# Nanobody swaps against an SCP2 domain-containing protein

The target was an SCP2 domain-containing protein from Adineta ricciae.

Target sequence: MPQEDLKAQVAFAEINKRAQAQPTLVKKVGAVIVFDITKGGNVQQSWTVDGKQGTIYEGKPKEGATAQVTITVDDDDFIQLATGQANAPALFAKGKLKVKGNVMLAQKLSTLFKEQSKL

Starting nanobody, numbered sequentially along its chain: QVQLQESGGGLVQAGGSLRLSCAVSGISISDYIMYWYRQAPGKQRELVAIIGVNGVTFYADSAKGRFTISRDNTKNTVYLQMDNLKPEDTAVYYCNAERGDVSYWGQGTQVTVSS

Modelled complex:
Amino acid sequence: MPQEDLKAQVAFAEINKRAQAQPTLVKKVGAVIVFDITKGGNVQQSWTVDGKQGTIYEGKPKEGATAQVTITVDDDDFIQLATGQANAPALFAKGKLKVKGNVMLAQKLSTLFKEQSKL
Amino acid sequence: QVQLQESGGGLVQAGGSLRLSCAVSGISISDYIMYWYRQAPGKQRELVAIIGVNGVTFYADSAKGRFTISRDNTKNTVYLQMDNLKPEDTAVYYCNAERGDVSYWGQGTQVTVSS
């Protein structure tokens, strides 16, 4: 059966294009955050938001960068976060957003999603 | 019972425009993320556009700059404005409403773009 693309893939591709057009969008995050996007509990694809260099890319952090936060979240929950239907603290409290690393830095996600929505 | 009914499809020449509508009954779309998908013959269904409850939008590369998704919660209707249409946009277009684990699909409307 054909497999649908991840919703996160569409969202990240567009956010990445916005970030390339406006690099300060990502730098406002100020931290290196990795998203591990899952389906059925299995990681399907990762994205790195490098808030120090101002870049977003598929995969784990490139040589020379270290993830300060790694977030594991299902594709459907991710899109709820990216579209504003859910927020990171609420998803974290429900166990739907698993955070490894500095939890306080994970709050920088609202900066990314809020700023990209203006574009 | 929940029903999503697409309309506004048809035959149009390349460079033309169409506005698709998805009229929804049985639920209030105000709590739902709304999607447009399309499927051309012999191809996988592809995601075209997303609109969140707060109005945040995302577009697939194939649609960006030409298509606009919008919602009117008071009319319980979602739209897809399609401009500068190309023959490769020919497909059945489906709307989809999702909230958590709940998902509803329309029956689709055919869009045919002739060169």
């Amino acid at each position: 059966m054909p497999q649908e693309d991840l919703k996160a893939q569409v969202a990240f591709a567009e956010i990445n294009k916005r970030a390339q057009a406006q690099p300060t969008l990502v730098k406002k995050v100020g931290a290196v955050i990795v998203f591990d996007i899952t389906k059925g509990g299995n990681v399907q694809q990762s994205w790195t938001v490098d808030g120090k260099q101002g870049t977003i890319y598929e995969g784990k952090p490139k040589e020379g960068a270290t993830a300060q936060v790694t977030i594991t979240v299902d594709d459907d929950d991710f899109i709820q976060l990216a579209t504003g239907q859910a927020n990171a603290p609420a998803l974290f409290a429900k166990g739907k957003l698993k955070v490894k690393g500095n939890v306080m830095l994970a709050q920088k996600l609202s900066t990314l999603f809020k700023e990209q929505s203006k574009l | 019972q929940v029903q999503l009914q697409e309309s506004g499809g048809g035959l149009v020449q390349a460079g033309g425009s169409l506005r698709l509508s998805c009229a929804v009954s049985g639920i209030s779309i105000s709590d739902y993320i709304m999607y447009w998908y399309r499927q051309a013959p012999g191809k996988q269904r592809e995601l075209v556009a997303i609109i969140g409850v707060n109005g945040v939008t995302f577009y697939a590369d194939s649609a960006k700059g030409r298509f606009t998704i919008s919602r009117d919660n008071t009319k319980n209707t979602v739209y897809l404005q399609m401009d500068n249409l190309k023959p490769e946009d020919t497909a059945v277009y489906y709307c989809n409403a999702e909230r958590g684990d709940v998902s509803y699909w329309g029956q689709g409307t055919q869009v045919t773009v002739s060169s």

No experiment stands behind the structures or binding outcomes described here; all are predictions.

## 1. Y32P/F58H

Binder Y32, in CDR1, only grazed target Q85, whereas F58, in CDR2, nestled among target A11, E14, I15, I79, A82, T83 and Q116. Y32P/F58H yielded a binder predicted to grip the target far less firmly than the starting design, which remained the running best.

The mutant could not be placed reliably on the target. Histidine may have been too polar for the largely hydrophobic pocket, or proline may have distorted CDR1.

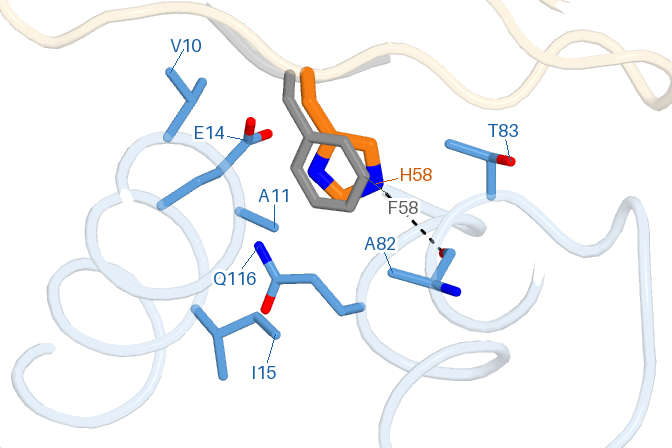
F58H near target A11, I15, A82 and T83, with the old side chain in gray, the new one in orange and target residues in blue. In every panel, a dashed line is a polar contact in that particular model; the text counts only contacts that most of the models share.

## 2. V53E/T57A

In CDR2, V53 rested against target Q85, and the backbone of T57 hydrogen-bonded to target R18. The modelled grip of the V53E/T57A mutant loosened sharply.

No dependable complex emerged. A charge at position 53 may have been costly to bury, or losing the branched threonine may have relaxed the backbone at 57, but neither swap was tested alone.

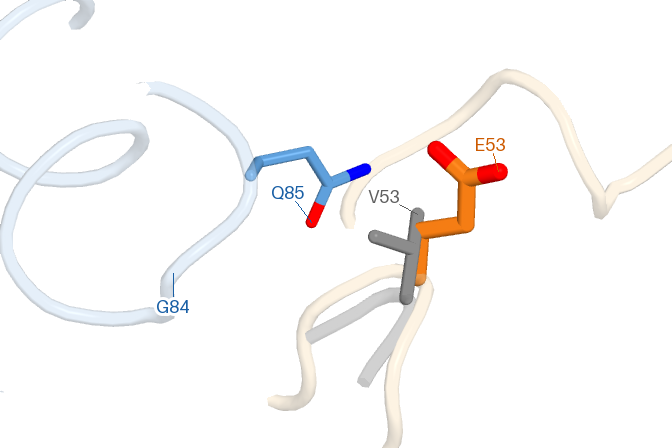
V53E beside target G84 and Q85.

## 3. V53H/D101S

Binder V53 lay against target Q85, while D101, in CDR3, had no lasting contact with the target. Engineered into the running best, V53H/D101S tightened predicted binding, and both swaps were carried forward.

H53 stayed against target Q85 and added a hydrogen bond to it, although binder N54 lost its bond to the backbone of target T83. Histidine can offer an amide both a flat face and a polar partner, which may explain the gain. An indirect contribution from D101S could not be excluded, even though serine made no steady contact either.

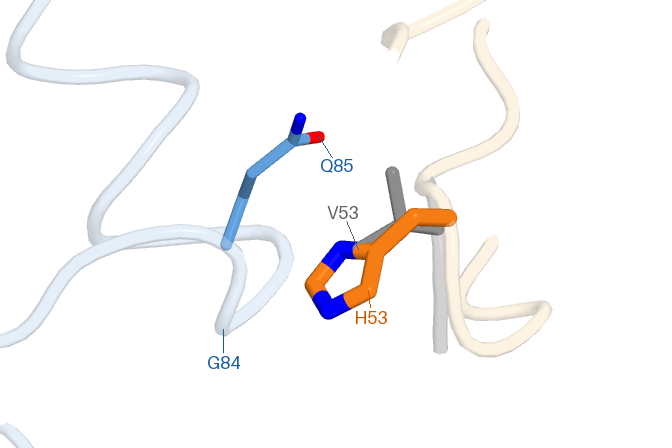
V53H beside target G84 and Q85.

## 4. E98R

E98, in CDR3, formed a salt bridge with target K7 but also sat near the negative charge of target D76. In the predictions, E98R came out behind the running best.

R98 leaned on target D76 and formed a salt bridge with it, while bringing a positive charge close to K7. Reversing the charge apparently just moved the repulsion from one neighbour to the other, with a bulkier side chain to accommodate.

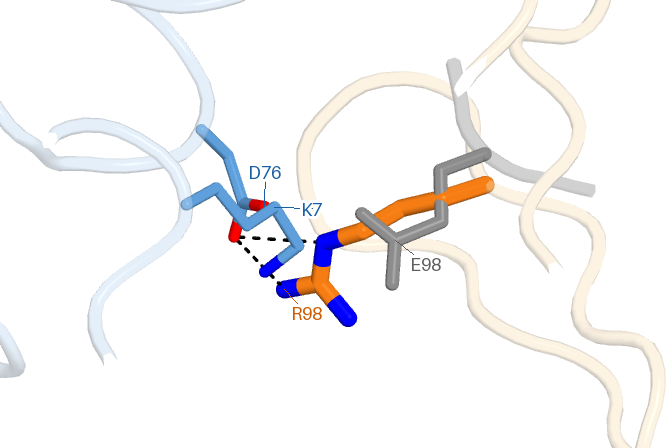
E98R with target K7 and D76.

## 5. F58Y

In the running best, binder F58 was surrounded by target A11, E14, I15, A82, T83 and Q116. Set against that design, the F58Y mutant was predicted to bind more weakly.

Y58 kept most of those neighbours and hydrogen-bonded to the backbone of target A82, but left Q116. Binder N54 regained its bond to the target T83 backbone, while H53 lost its bond to target Q85. Making room for the hydroxyl probably shifted CDR2, at a cost the new bonds did not repay.

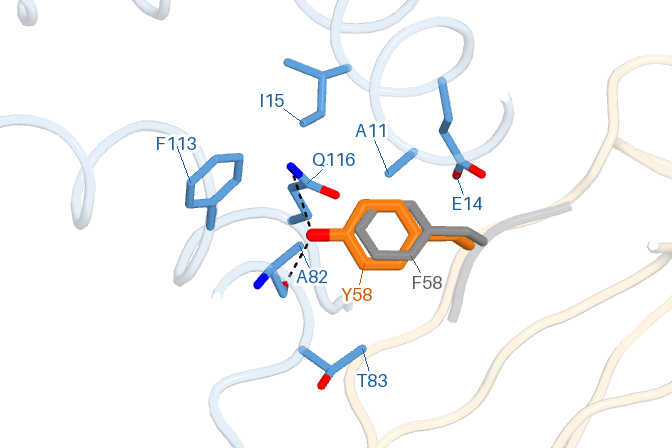
F58Y among target A11, I15, A82, T83, F113 and Q116.

## 6. T57V

Binder T57 held target R18 through a main-chain hydrogen bond. T57V yielded a binder expected to grip about as firmly as the running best, and the swap was not kept.

V57 made the same bond. Valine has the branched shape of threonine without its hydroxyl, which suggested that the hydroxyl mattered little here.

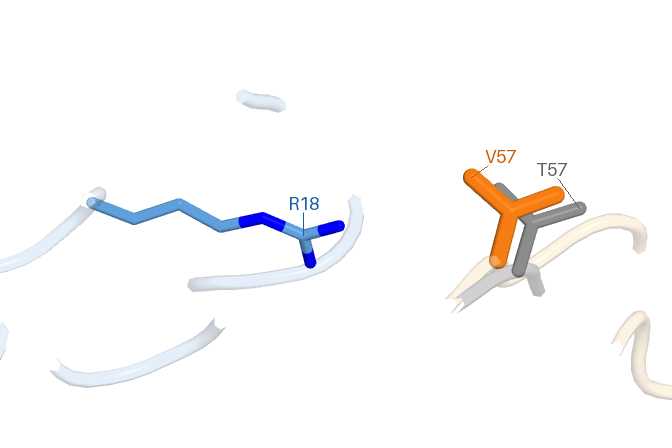
T57V next to target R18.

## 7. I33Q

I33, in CDR1, was wedged against target I79, Q80 and Q85. The computed grip of the I33Q mutant loosened greatly.

Its position on the target was too uncertain to assign contacts. Isoleucine probably supplied a hydrophobic fit to target I79 and the carbon stems of the nearby glutamines, which a flexible, polar side chain could not reproduce.

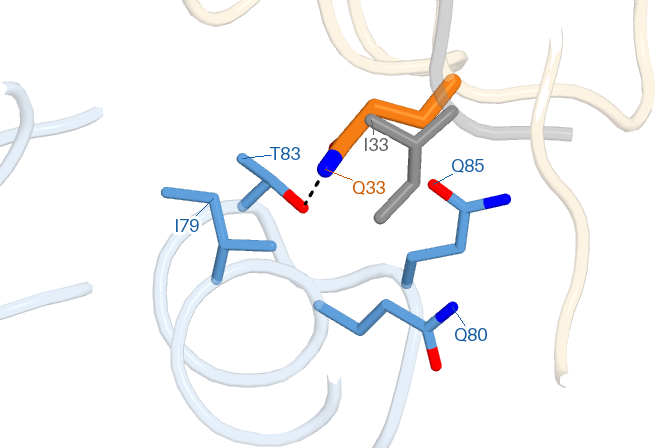
I33Q facing target I79, Q80, T83 and Q85.

## 8. T57R

The link between binder T57 and target R18 ran through the binder's backbone. Built into the running best, T57R loosened modelled binding.

R57 lost that hydrogen bond and merely brushed target Q116. A long, positive side chain near target R18 may have disturbed a backbone arrangement that the compact threonine and valine both supported.

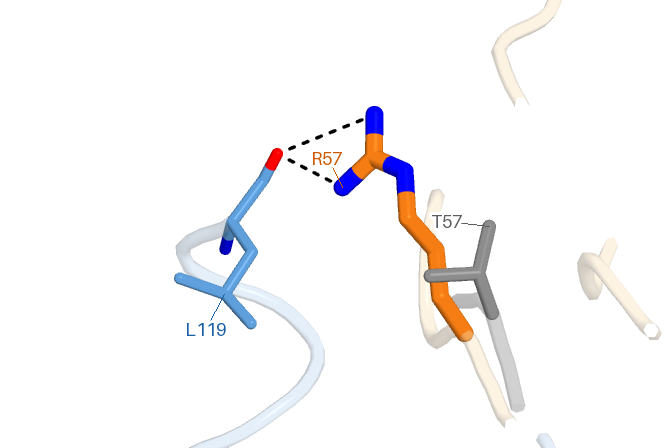
T57R with target L119.

## 9. D31P/I33V

In CDR1, the backbone of D31 hydrogen-bonded to target Q85, and I33 contacted target I79, Q80 and Q85. D31P/I33V was predicted to fall behind the running best.

P31 preserved the backbone bond, but V33 reached only Q85. The shorter side chain's loss of target I79 and Q80 was a plausible cause, though proline also stiffened the loop and removed a charge.

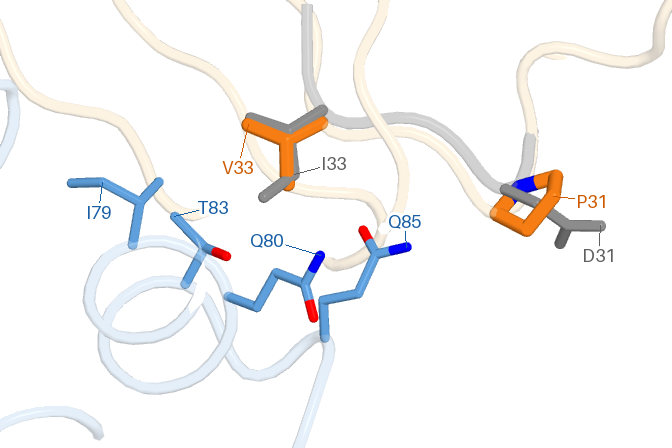
D31P/I33V near target I79, Q80, T83 and Q85.

## 10. S103H

S103, in CDR3, had no consistent partner on the target. Compared with the running best, the S103H mutant bound tighter in the predictions and took its place.

H103 hydrogen-bonded to target D76, and binder E98 now pressed against that residue too. Histidine likely spanned a gap that serine could not, giving the carboxylate a hydrogen-bond donor.

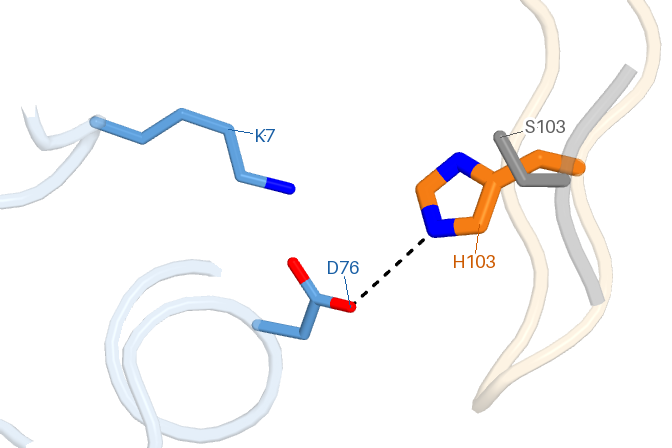
S103H with target K7 and D76.

## 11. I33R

Binder I33 covered the patch formed by target I79, Q80 and Q85. I33R yielded a binder computed to grip far less firmly than the running best.

No trustworthy binding arrangement was found. Arginine was probably too long and too charged for this spot. Together with the glutamine and valine mutants, it pointed to a need for a hydrophobic side chain of about isoleucine's size.

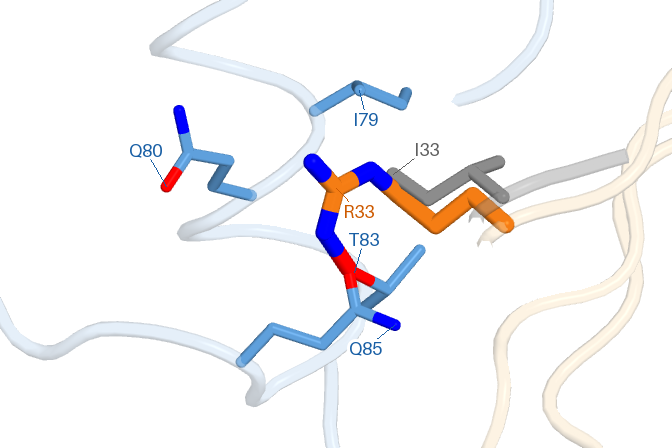
I33R facing target I79, Q80, T83 and Q85.

## 12. F58Y/Y59F

Binder F58 now touched target A11, I15, R18, A82, T83 and Q116, and its neighbour Y59 used its backbone to hydrogen-bond to target E14. The predicted grip of the F58Y/Y59F mutant loosened by a wide margin.

F59 kept that bond, and Y58 again bonded to the target A82 backbone, gaining E14 but leaving R18 and Q116. Binder H53 and T57 lost their backbone bonds to target Q85 and R18, and binder E98 eased off target D76. The resemblance to mutant 5 suggested that the hydroxyl at 58 displaced CDR2, although Y59F may have added to the loss.

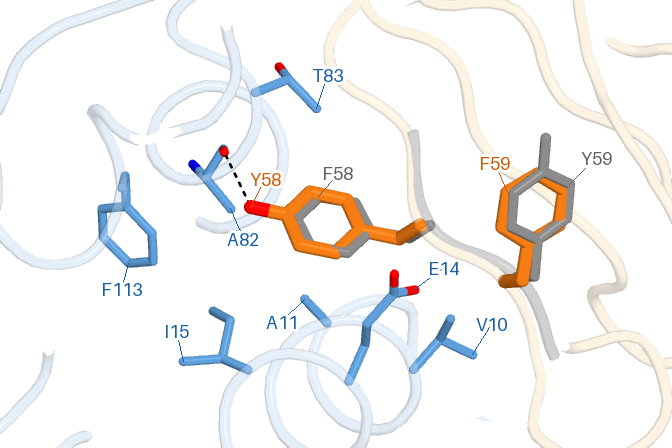
F58Y/Y59F among target A11, E14, I15, A82 and T83.

## 13. E98Q

Binder E98 still formed its salt bridge with target K7 while lying against the like-charged target D76. Introduced into the running best, E98Q tightened computed binding and was carried forward.

Q98 stayed against target D76 and hydrogen-bonded to its backbone. The salt bridge to target K7 went, as did a hydrogen bond from binder Y35 to K7. In the framework, Q44 gained contact with target Q3, and R45 met target E4 in a salt bridge. A neutral amide probably relieved the repulsion from D76 and let the binder settle more closely.

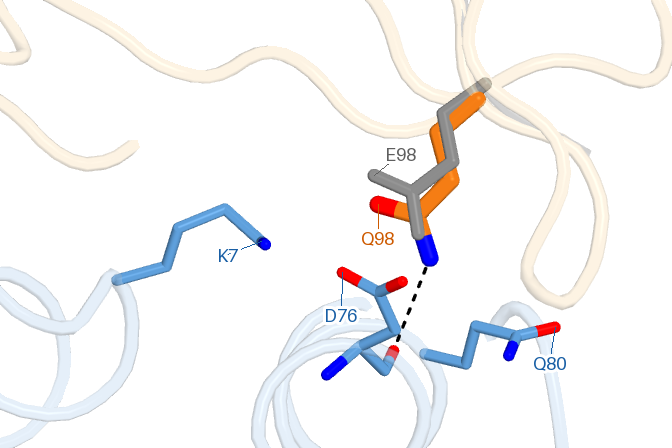
E98Q with target K7, D76 and Q80.

## 14. Y35R/F58V

Y35, in CDR1, lay alongside target K7, and binder F58 filled the pocket lined by target A11, E14, I15, R18, A82, T83 and Q116. The predictions put Y35R/F58V far behind the running best.

The mutant found no convincing seat on the target. Arginine may have been repelled by target K7, and valine may have left much of the pocket empty; the two effects could not be separated.

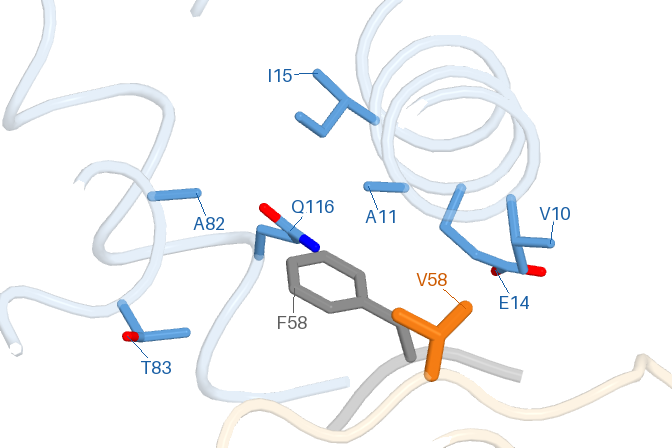
F58V among target A11, I15, A82, T83 and Q116.

## 15. Q98D

Binder Q98 rested on target D76 and hydrogen-bonded to its backbone. Against the running best, the Q98D mutant was predicted to bind much more weakly.

D98 restored the salt bridge with target K7, along with the like charge near D76, and lost the bond to the D76 backbone. Binder D31 lost its backbone bond to target Q85, while R45 and H103 no longer fitted closely against target E4 and D76. As with glutamate and arginine, a charge here seemed to cost more than its salt bridge returned.

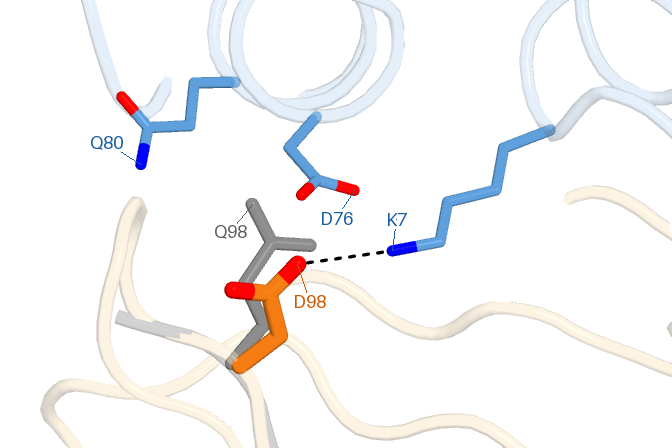
Q98D with target K7, D76 and Q80.

## 16. G100E

G100, in CDR3, made only glancing contact with target D76 and Q80. G100E yielded a binder modelled to grip about as firmly as the running best, so glycine was retained.

E100 skimmed the same residues and target K94 without forming a salt bridge. Binder Q44 and R45 lost their close fit with target Q3 and E4. The glutamate probably sat at the rim of the interface, where it was tolerated but added little.

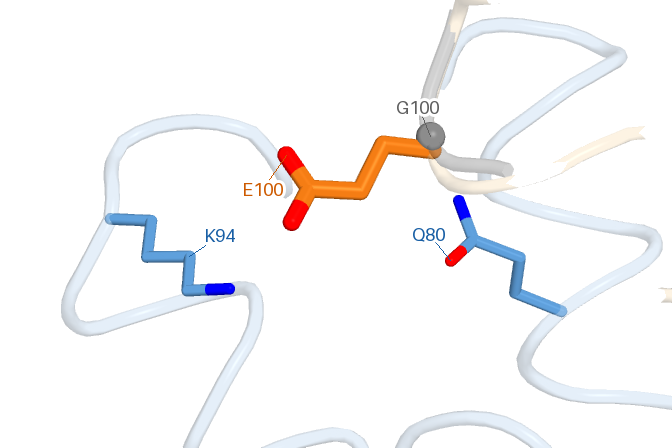
G100E near target Q80 and K94.

## 17. I50Y/G100M

I50, in CDR2, made hydrophobic contact with target I79, while binder G100 lay at the edge of target D76 and Q80. The expected grip of the I50Y/G100M mutant loosened drastically.

No reliable contacts could be read from the model. A tyrosine ring may have overfilled the space beside target I79, but methionine at 100 was never tested alone and could have shared the blame.

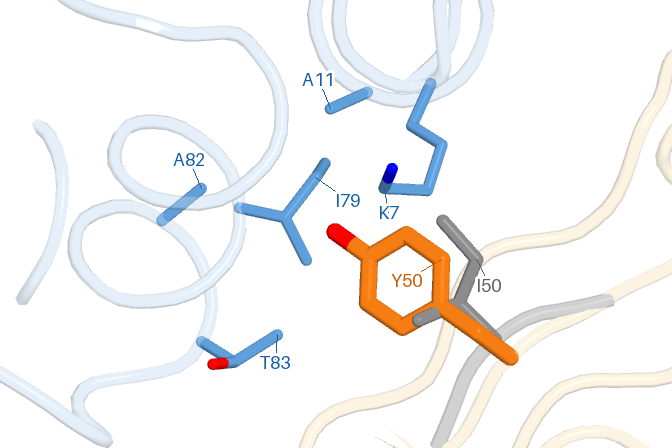
I50Y laid onto the earlier design's pose, with target K7, A11, I79, A82 and T83.

## 18. G100K

Binder G100 had no side chain and scarcely reached target D76 and Q80. Placed in the running best, G100K greatly loosened predicted binding.

The bound position became uncertain, so no contacts explained the drop. Since glutamate had been tolerated, losing glycine was unlikely to be the whole cause. Repulsion from target K94 was one possibility.

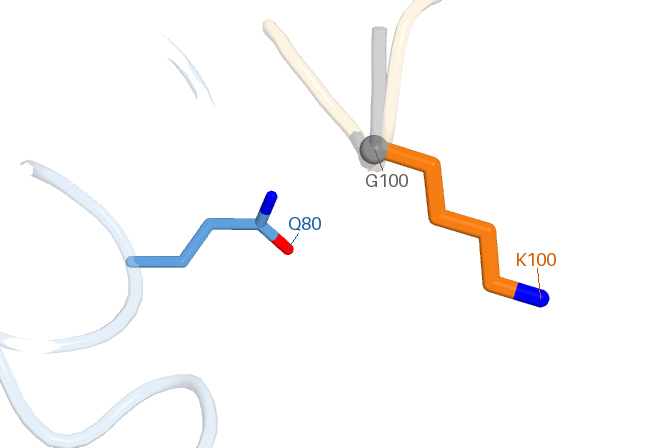
G100K laid onto the earlier design's pose, beside target Q80.

## 19. F58Y

F58Y was tried again, now in a binder carrying Q98 and H103, where F58 contacted target A11, E14, I15, R18, A82, T83 and Q116. The mutant came out far behind the running best in the predictions.

The nanobody docked differently, with Y58 against target D5, L6 and K7. As in the earlier tyrosine mutants, the pocket seemed to accommodate the hydroxyl poorly, and this time the ring lay outside it altogether.

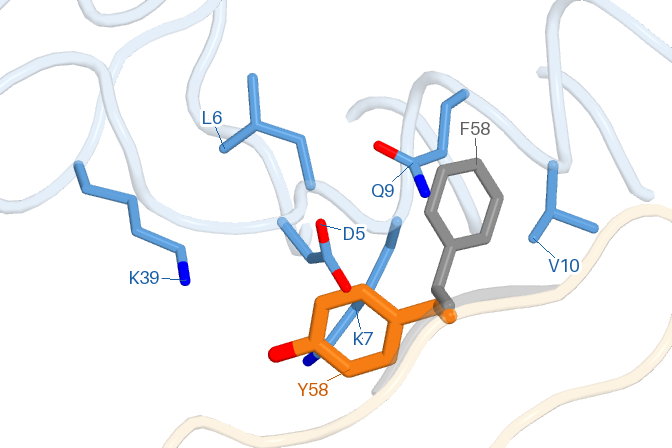
F58Y with the earlier binder laid onto the mutant's pose, near target D5, L6, K7 and V10.

## The best design and what the target favored

The best design overall was mutant 13, carrying V53H/E98Q/D101S/S103H. It was predicted to bind far better than the starting nanobody, with a confidently modelled interface.

Final sequence: QVQLQESGGGLVQAGGSLRLSCAVSGISISDYIMYWYRQAPGKQRELVAIIGHNGVTFYADSAKGRFTISRDNTKNTVYLQMDNLKPEDTAVYYCNAQRGSVHYWGQGTQVTVSS

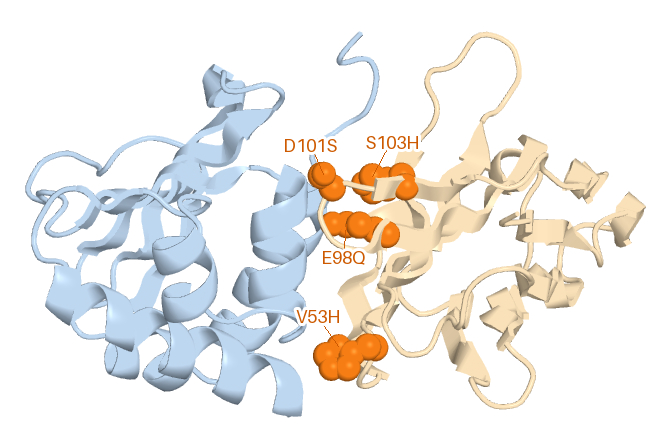
The whole final complex, with the target in pale blue, the binder in pale orange and the side chains that differ from the start as orange spheres.

The predictions favored a closely fitted hydrophobic core: phenylalanine at binder position 58 in the pocket around target A11, I15, A82 and T83, and isoleucine at 33 against target I79, Q80 and Q85. Binder I50 on target I79 and Y35 on target K7 also looked worth keeping, though each was changed only in a double mutant.

Around that core, they favored hydrogen-bonding side chains with little or no charge: histidine at 103 and glutamine at 98 for target D76, and probably histidine at 53 for target Q85. A compact, branched residue at 57 preserved the backbone bond to target R18. The final interface also included backbone bonds from binder D31 and Y59 to target Q85 and E14, and salt bridges from framework R45, D61 and K64 to target E4, K17 and E14.

The predictions disfavored tyrosine at 58, polar or charged residues at 33, arginine at 57, lysine at 100 and a charge of either sign at 98, between target K7 and D76. A new hydrogen bond or salt bridge did not appear to help when it unsettled the core or brought like charges together.